Biochemist: The problem is to grip an exposed strand and its neighbouring loops, where backbone groups need hydrogen-bond partners and opposite charges sit close together. The target is a bacterial ArsR family transcriptional regulator: MNDICSTNCKTAQLIAANRKKISRYKNFSKAVVFYKLLGNQTRQKILLILIKSELCVCDIAESINLSVPATSQQLKMLKQAGILVQRNTGKMVYYSFANLEVEGVITSLLSNIIEKI

The starting binder is a nanobody, numbered sequentially rather than by an antibody scheme: QVQLQESGGGLVMTGGSLRLSCAVSGRTDSLQLVAWFRQAPGKEREFVSGMNLQRGRTYSADSVKDRFTISRDKTKNTVYLQMNSLKPEDTAVYYCAAVRVNQSYDLEDPNDYNYWGQGTQVTVSS

The predicted pose of the binder on its target:
């Protein structure tokens, strides 16, 4: 019976504090949606090439070897999630990161954290 | 809160030059783009030139791209429009405008701009 989690592993005060941390965080569902979007190789390729860059849909499609309609669909998903913004000018649509904070997080994930795991 | 204030307008002869300034104050880190629009009497506001504040990329309307240059002094939080080879057709009130981060926008659509200056008059005479 060495497989039992006993009260000696944890204190009631620690458990109450942790439960309070969980109850105070209101963004679990939004965070899950965000992480699921990152769990796709095509969207990772898109985010990688947009680091410190702004590209039109056609150039993105060519870079990731995907059709323009399929690429546009992926970009729309990333825009709706607040990761990317688009800039329209004439017939052209350009995409970039919505802000420096989101870009910094994605850059650190793709370039630093994954390499260390 | 962001405030934009234009200066540097005036009267100039055809072929002359002017430099407009747009002083940007407040939460300047909340902006992704600063642009210049102009409005001639009886006409709609039209896009002139803009600058992405993160990467410095610039955009200009075809009618001005060979004559007008947008630039920025980061230390003064000021965006400039250098206007060369001015023509009577350039006569207008010039407005500085800005777009917030996190917002998709149409570059040429004034309605997509969140902040506006009060405008500065530019008059180009023969």
């Amino acid at each position: 019976m060495n497989d039992i989690c006993s009260t000696n592993c944890k204190t009631a005060q620690l458990i109450a504090a942790n439960r309070k941390k969980i109850s105070r965080y209101k963004n679990f569902s939004k965070a899950v949606v965000f992480y699921k979007l990152l769990g796709n190789q095509t969207r990772q390729k898109i985010l990688l090439i947009l680091i410190k860059s702004e590209l039109c849909v056609c150039d993105i499609a060519e870079s990731i070897n995907l059709s323009v309609p399929a690429t546009s669909q992926q970009l729309k998903m990333l825009k709706q999630a607040g990761i990317l913004v688009q800039r329209n000018t004439g017939k052209m649509v350009y995409y970039s990161f919505a802000n420096l904070e989101v870009e910094g997080v994605i850059t650190s994930l793709l370039s630093n954290i994954i390499e260390k795991i | 809160q962001v405030q934009l204030q234009e200066s540097g307008g005036g009267l100039v002869m055809t072929g002359g030059s002017l430099r407009l300034s747009c002083a940007v104050s407040g939460r300047t880190d909340s902006l992704q783009l600063v642009a210049w629009f102009r409005q001639a009497p009886g006409k709609e506001r039209e896009f002139v030139s803009g600058m992405n504040l993160q990467r410095g990329r610039t955009y200009s309307a075809d009618s001005v791209k060979d004559r007008f240059t947008i630039s920025r002094d980061k230390t003064k939080n000021t965006v400039y429009l250098q206007m060369n080879s001015l023509k009577p057709e350039d006569t207008a009130v010039y407005y500085c405008a800005a777009v917030r981060v996190n917002q998709s926008y149409d570059l040429e659509d004034p309605n997509d701009y969140n902040y506006w200056g009060q405008g500065t008059q530019v008059t180009v005479s023969s």

Structural biologist: All structures and effects here are computed, so real binding may differ. The binder's CDR3 pairs with the backbone of target Gln86 and Asn88, while CDR2 lies near target Glu54 and Leu100.

Biochemist: As a first step, does mutating the binder's Gln103 to Arg loosen its hold?

Structural biologist: Yes, the predicted hold drops sharply. This CDR3 glutamine only grazes target Val85, yet arginine leaves no reliable pose. So faint a contact doesn't explain the loss.

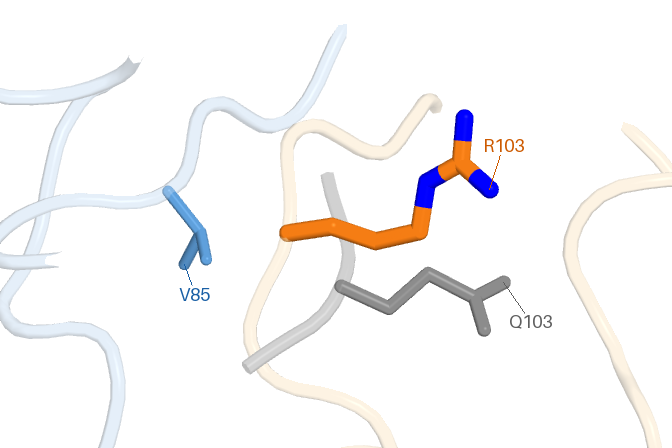
Gln103 to Arg, overlaid on the earlier pose near target Val85, with the old side chain gray, the new orange and target residues blue. Throughout, dashed lines are the polar contacts of just the one model drawn; the description keeps to bonds found in a majority of the models.

Biochemist: True or false: Tyr105 to Asp would favor binding.

Structural biologist: False; predicted binding suffers badly. This CDR3 tyrosine pairs backbones with target Gln86 and Asn88 and rests against Arg87. Aspartate yields no dependable pose, suggesting that an opposite charge cannot replace the ring's packing.

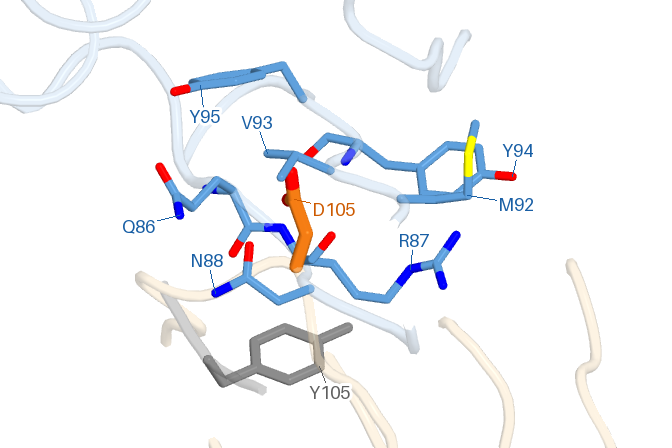
Tyr105 to Asp, overlaid near target Gln86, Arg87 and Asn88.

Biochemist: Weaker or stronger: the binder with Arg55 to Gly?

Structural biologist: Much weaker, as modelled, with no trustworthy pose. CDR2 gives up a salt bridge to target Glu103, and glycine, which offers nothing in its place, may also loosen the loop.

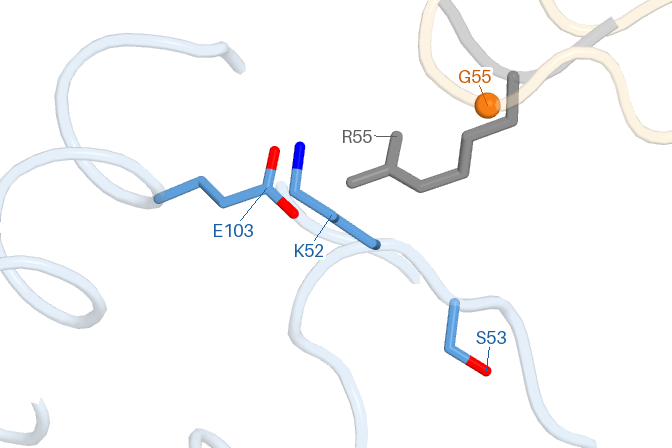
Arg55 to Gly near target Lys52, Ser53 and Glu103.

Biochemist: Would Arg57 to Asn bind any differently?

Structural biologist: Yes, more strongly in the prediction, and it becomes the running best. This CDR2 arginine forms a salt bridge with target Glu54 but sits near target Arg87. Asparagine makes no steady contact, while binder Arg55 gains packing and a backbone hydrogen bond with target Ser53. Relieving repulsion probably outweighs the lost bridge.

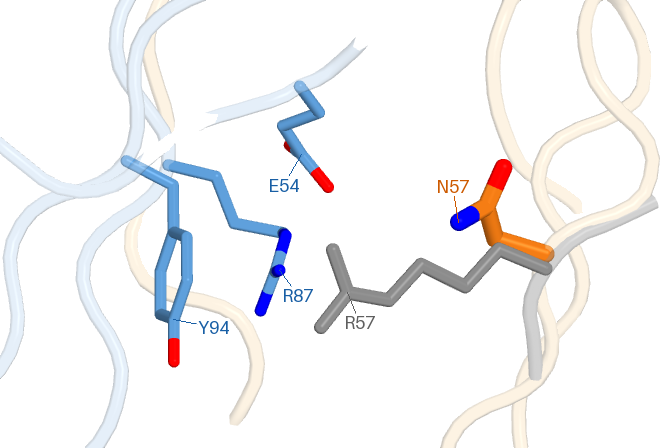
Arg57 to Asn near target Glu54 and Arg87.

Biochemist: Would you call the result of Arg55 to Leu a stronger or weaker binder?

Structural biologist: Stronger, as computed, so this mutation stays too. Arginine's bonds to target Ser53 and Glu103 give way to leucine lying against Lys52, Ser53 and Glu54, and binder Asn57 now hydrogen-bonds to that Glu54. A compact nonpolar group seems to seat CDR2 better.

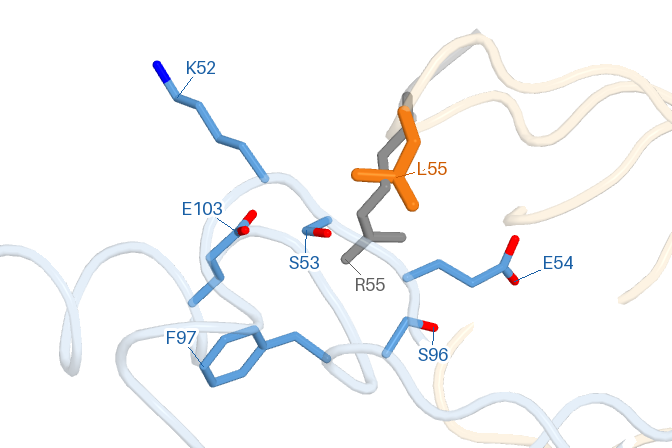
Arg55 to Leu near target Lys52, Ser53, Glu54 and Glu103.

Biochemist: True or false: Ser104 to Val strengthens binding.

Structural biologist: False; expected binding falls steeply, and no convincing pose remains. This CDR3 serine sits against target Gln86 and hydrogen-bonds to its backbone. Valine's branched side chain cannot make that bond and may crowd the strand.

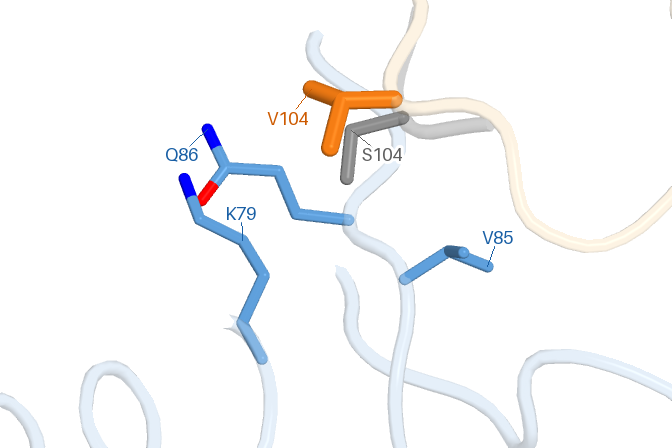
Ser104 to Val, overlaid near target Lys79, Val85 and Gln86.

Biochemist: Does Gln54 to Glu reduce the binder's hold?

Structural biologist: Yes, greatly, in the model. This CDR2 glutamine leans on target Leu100, whereas glutamate gives no settled pose. Their shapes are similar, so the likely cost is a negative charge beside a hydrophobic residue.

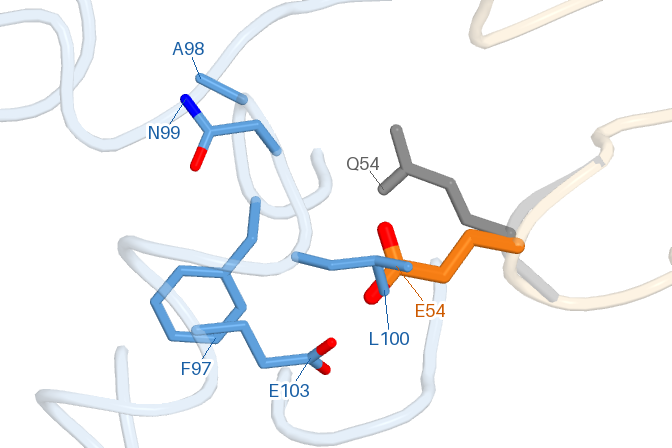
Gln54 to Glu, overlaid near target Asn99, Leu100 and Glu103.

Biochemist: True or false: relative to the running best, Ser104 to Asp would favor binding.

Structural biologist: False; it is predicted to weaken binding. Aspartate keeps the packing and backbone hydrogen bond with target Gln86 and adds a salt bridge to Lys79. The contacts don't explain the decline, though stripping water from a carboxylate may cost more than the bridge repays.

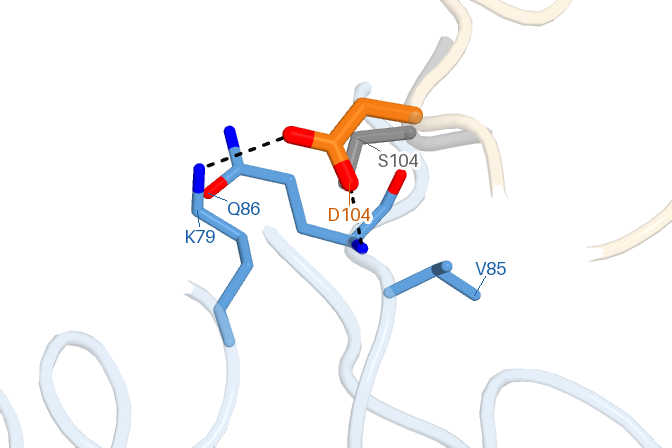
Ser104 to Asp near target Lys79 and Gln86.

Biochemist: Weaker or stronger with Tyr59 to Asn?

Structural biologist: Far weaker, by prediction, with no clear pose. This CDR2 tyrosine hydrogen-bonds to target Glu54 while lying against Arg87. Asparagine is probably too short to do both.

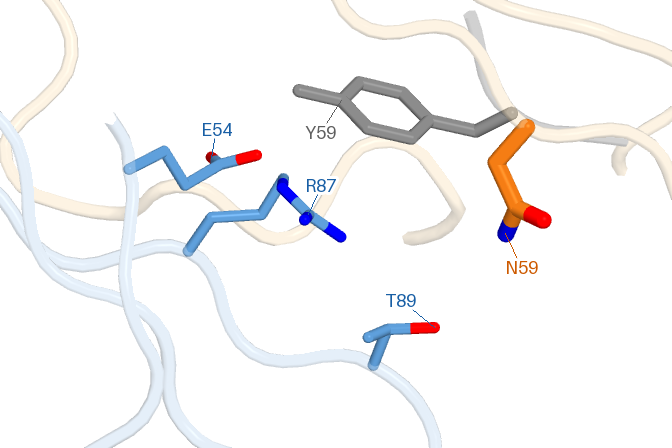
Tyr59 to Asn, overlaid near target Glu54 and Arg87.

Biochemist: Would Ser104 to Tyr bind differently from the running best?

Structural biologist: Yes, much more weakly, as modelled, and without a credible pose. Tyrosine has a hydroxyl too, but its ring presumably holds it too far out to mimic serine's bond to target Gln86.

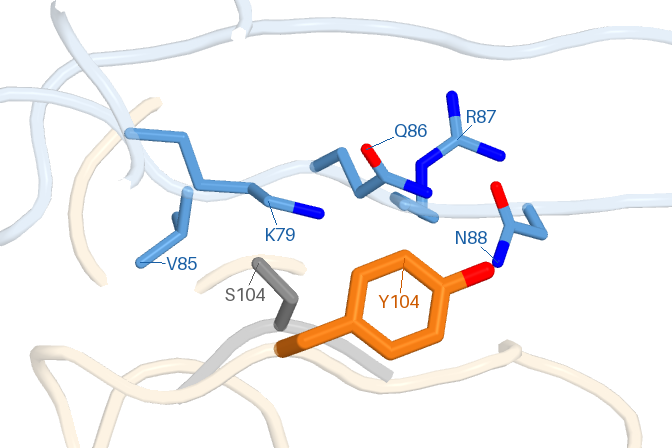
Ser104 to Tyr, overlaid near target Lys79, Gln86 and Asn88.

Biochemist: And would you call Ser104 to Arg stronger or weaker?

Structural biologist: Considerably weaker, as computed; the placement becomes uncertain. Arginine likely fits poorly where serine tucks against target Gln86, and target Lys79 may repel it.

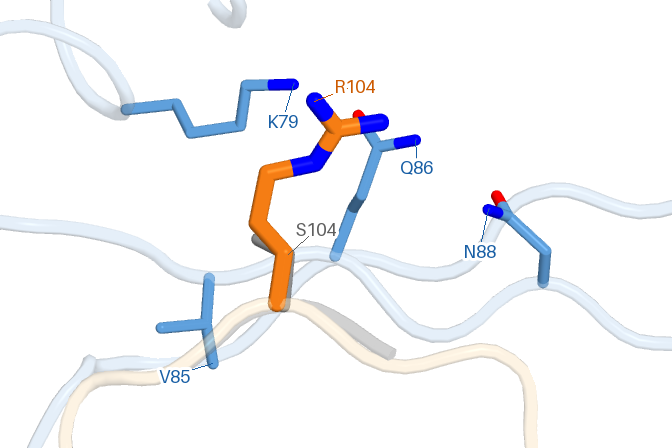
Ser104 to Arg, overlaid near target Lys79 and Gln86.

Biochemist: True or false: Leu55 to Tyr strengthens binding.

Structural biologist: False; predicted binding gets much weaker. Tyrosine still touches target Lys52 and Ser53 but trades Glu54 for a hydrogen bond to Glu103. Binder Asn102 gains packing with target Asn99, yet binder Asn57 loses its bond to target Glu54, and binder Leu107 and Glu108 lose their packing and hydrogen bond, respectively, with target Thr89. The ring seems to shift the whole binder.

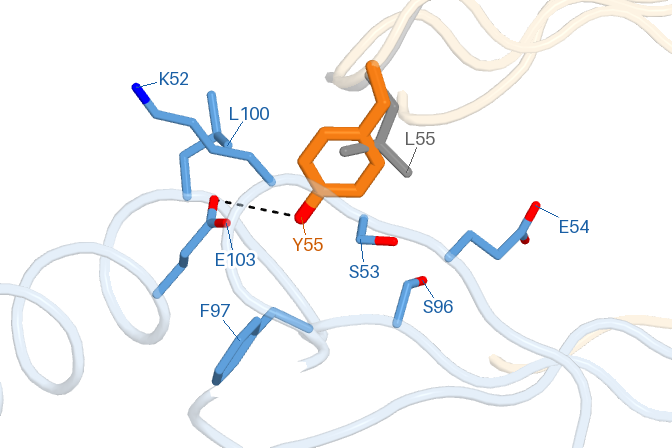
Leu55 to Tyr near target Lys52, Ser53, Glu54 and Glu103.

Biochemist: Does Tyr59 to Asp weaken the hold?

Structural biologist: Yes, the expected loss is large, with no reliable pose. The ring lying against target Arg87 is gone, and an acid replaces the hydrogen-bond donor to Glu54. Alongside the asparagine result, that suggests reach matters here.

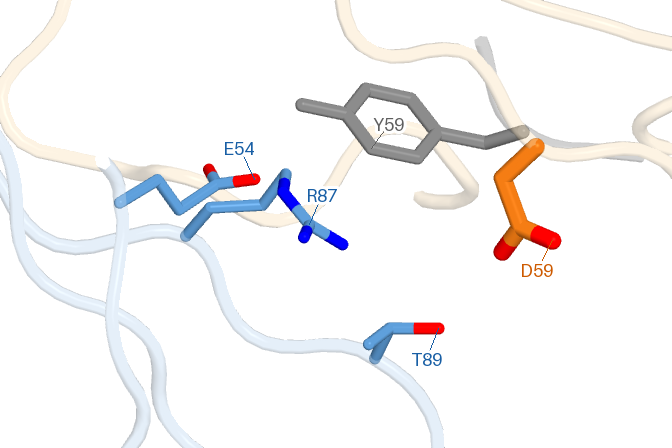
Tyr59 to Asp, overlaid near target Glu54 and Arg87.

Biochemist: True or false: Asp106 to Asn would favor binding.

Structural biologist: True in the prediction, making this the running best. In the modelled complexes, both residues at this CDR3 position touch and hydrogen-bond to target Asn88, so the contacts don't explain the gain. A neutral amide may be cheaper to bury.

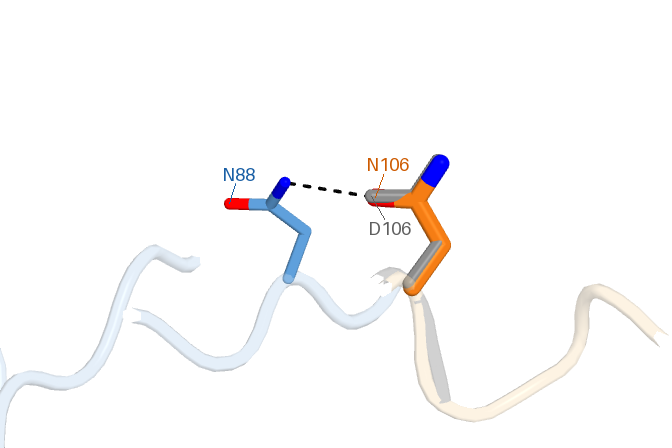
Asp106 to Asn beside target Asn88.

Biochemist: Weaker or stronger with Leu55 to Phe?

Structural biologist: Much weaker, as modelled. Phenylalanine keeps leucine's contacts with target Lys52, Ser53 and Glu54 and adds Ser96, so the contacts give no reason. Taken with tyrosine, it suggests that a rigid ring fits poorly.

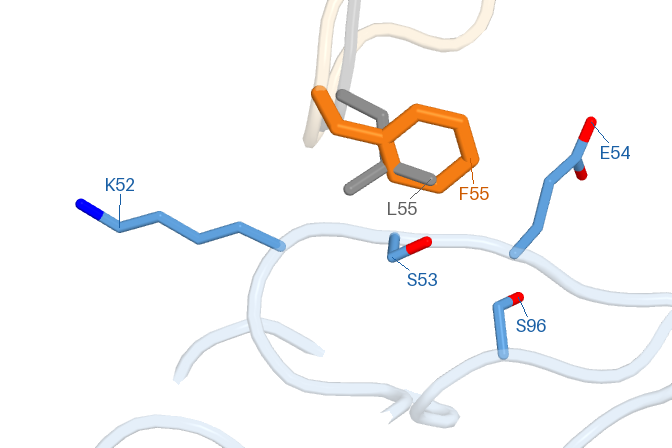
Leu55 to Phe near target Lys52, Ser53, Glu54 and Ser96.

Biochemist: Would reverting Leu55 to Arg make any difference?

Structural biologist: Yes, predicted binding is weaker. Arginine regains its bonds to target Ser53 and Glu103, but leucine's broader packing goes, as does the bond from binder Asn57 to target Glu54. Again, fit appears to outweigh the salt bridge.

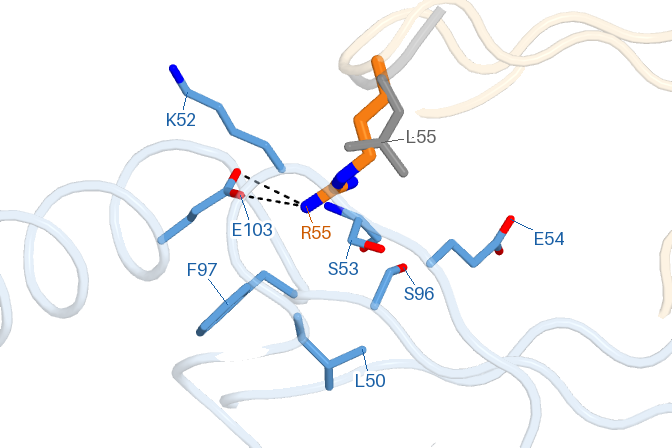
Leu55 to Arg near target Ser53, Glu54 and Glu103.

Biochemist: Would you call the result of Leu107 to Ile stronger or weaker?

Structural biologist: Neither; the prediction is comparable, and leucine stays. Both isomers at this CDR3 position rest against target Arg87 and Thr89 and pair backbones with Asn88, so the branch point seems to matter little.

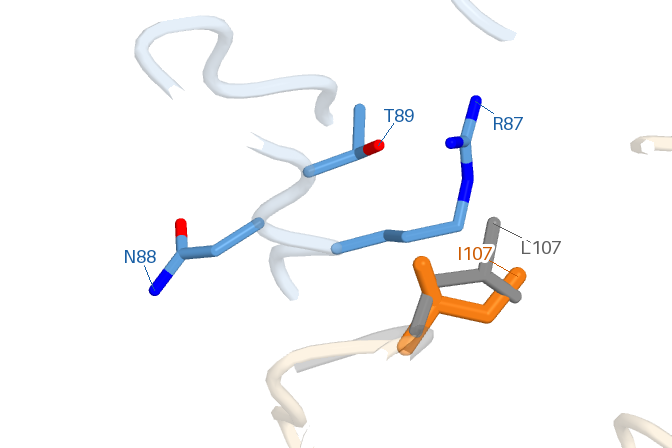
Leu107 to Ile near target Arg87, Asn88 and Thr89.

Biochemist: Which design comes out best overall?

Structural biologist: The one combining Arg55 to Leu, Arg57 to Asn and Asp106 to Asn. It is predicted to bind far better than the start, with moderate confidence in its interface. Its sequence is: QVQLQESGGGLVMTGGSLRLSCAVSGRTDSLQLVAWFRQAPGKEREFVSGMNLQLGNTYSADSVKDRFTISRDKTKNTVYLQMNSLKPEDTAVYYCAAVRVNQSYNLEDPNDYNYWGQGTQVTVSS

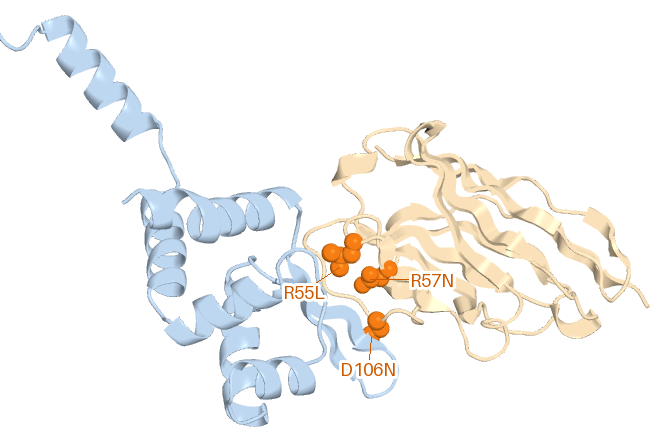
The final complex, with the target pale blue, the binder pale orange and the side chains that differ from the start as orange spheres.

Biochemist: So what does this target want from a binder?

Structural biologist: The predictions favor a CDR3 that pairs backbones with the target through binder Asn102, Tyr105 and Leu107, with Glu108 bonding to target Thr89. Along that stretch of the binder, they favor a small hydroxyl at 104, tyrosine at 105, a neutral amide at 106 and leucine or isoleucine at 107.

In CDR2, they favor neutral glutamine at 54 against target Leu100, leucine at 55 against the target's Lys52 to Glu54 loop, asparagine at 57, and tyrosine at 59 spanning target Glu54 and Arg87.

On the binder, they disfavor arginine at 57 or 103, glutamate at 54, glycine or rings at 55, bulk or charge at 104, and short polar replacements for either tyrosine. A salt bridge alone is a poor guide, since at 55, 57 and 104 the preferred residue makes none.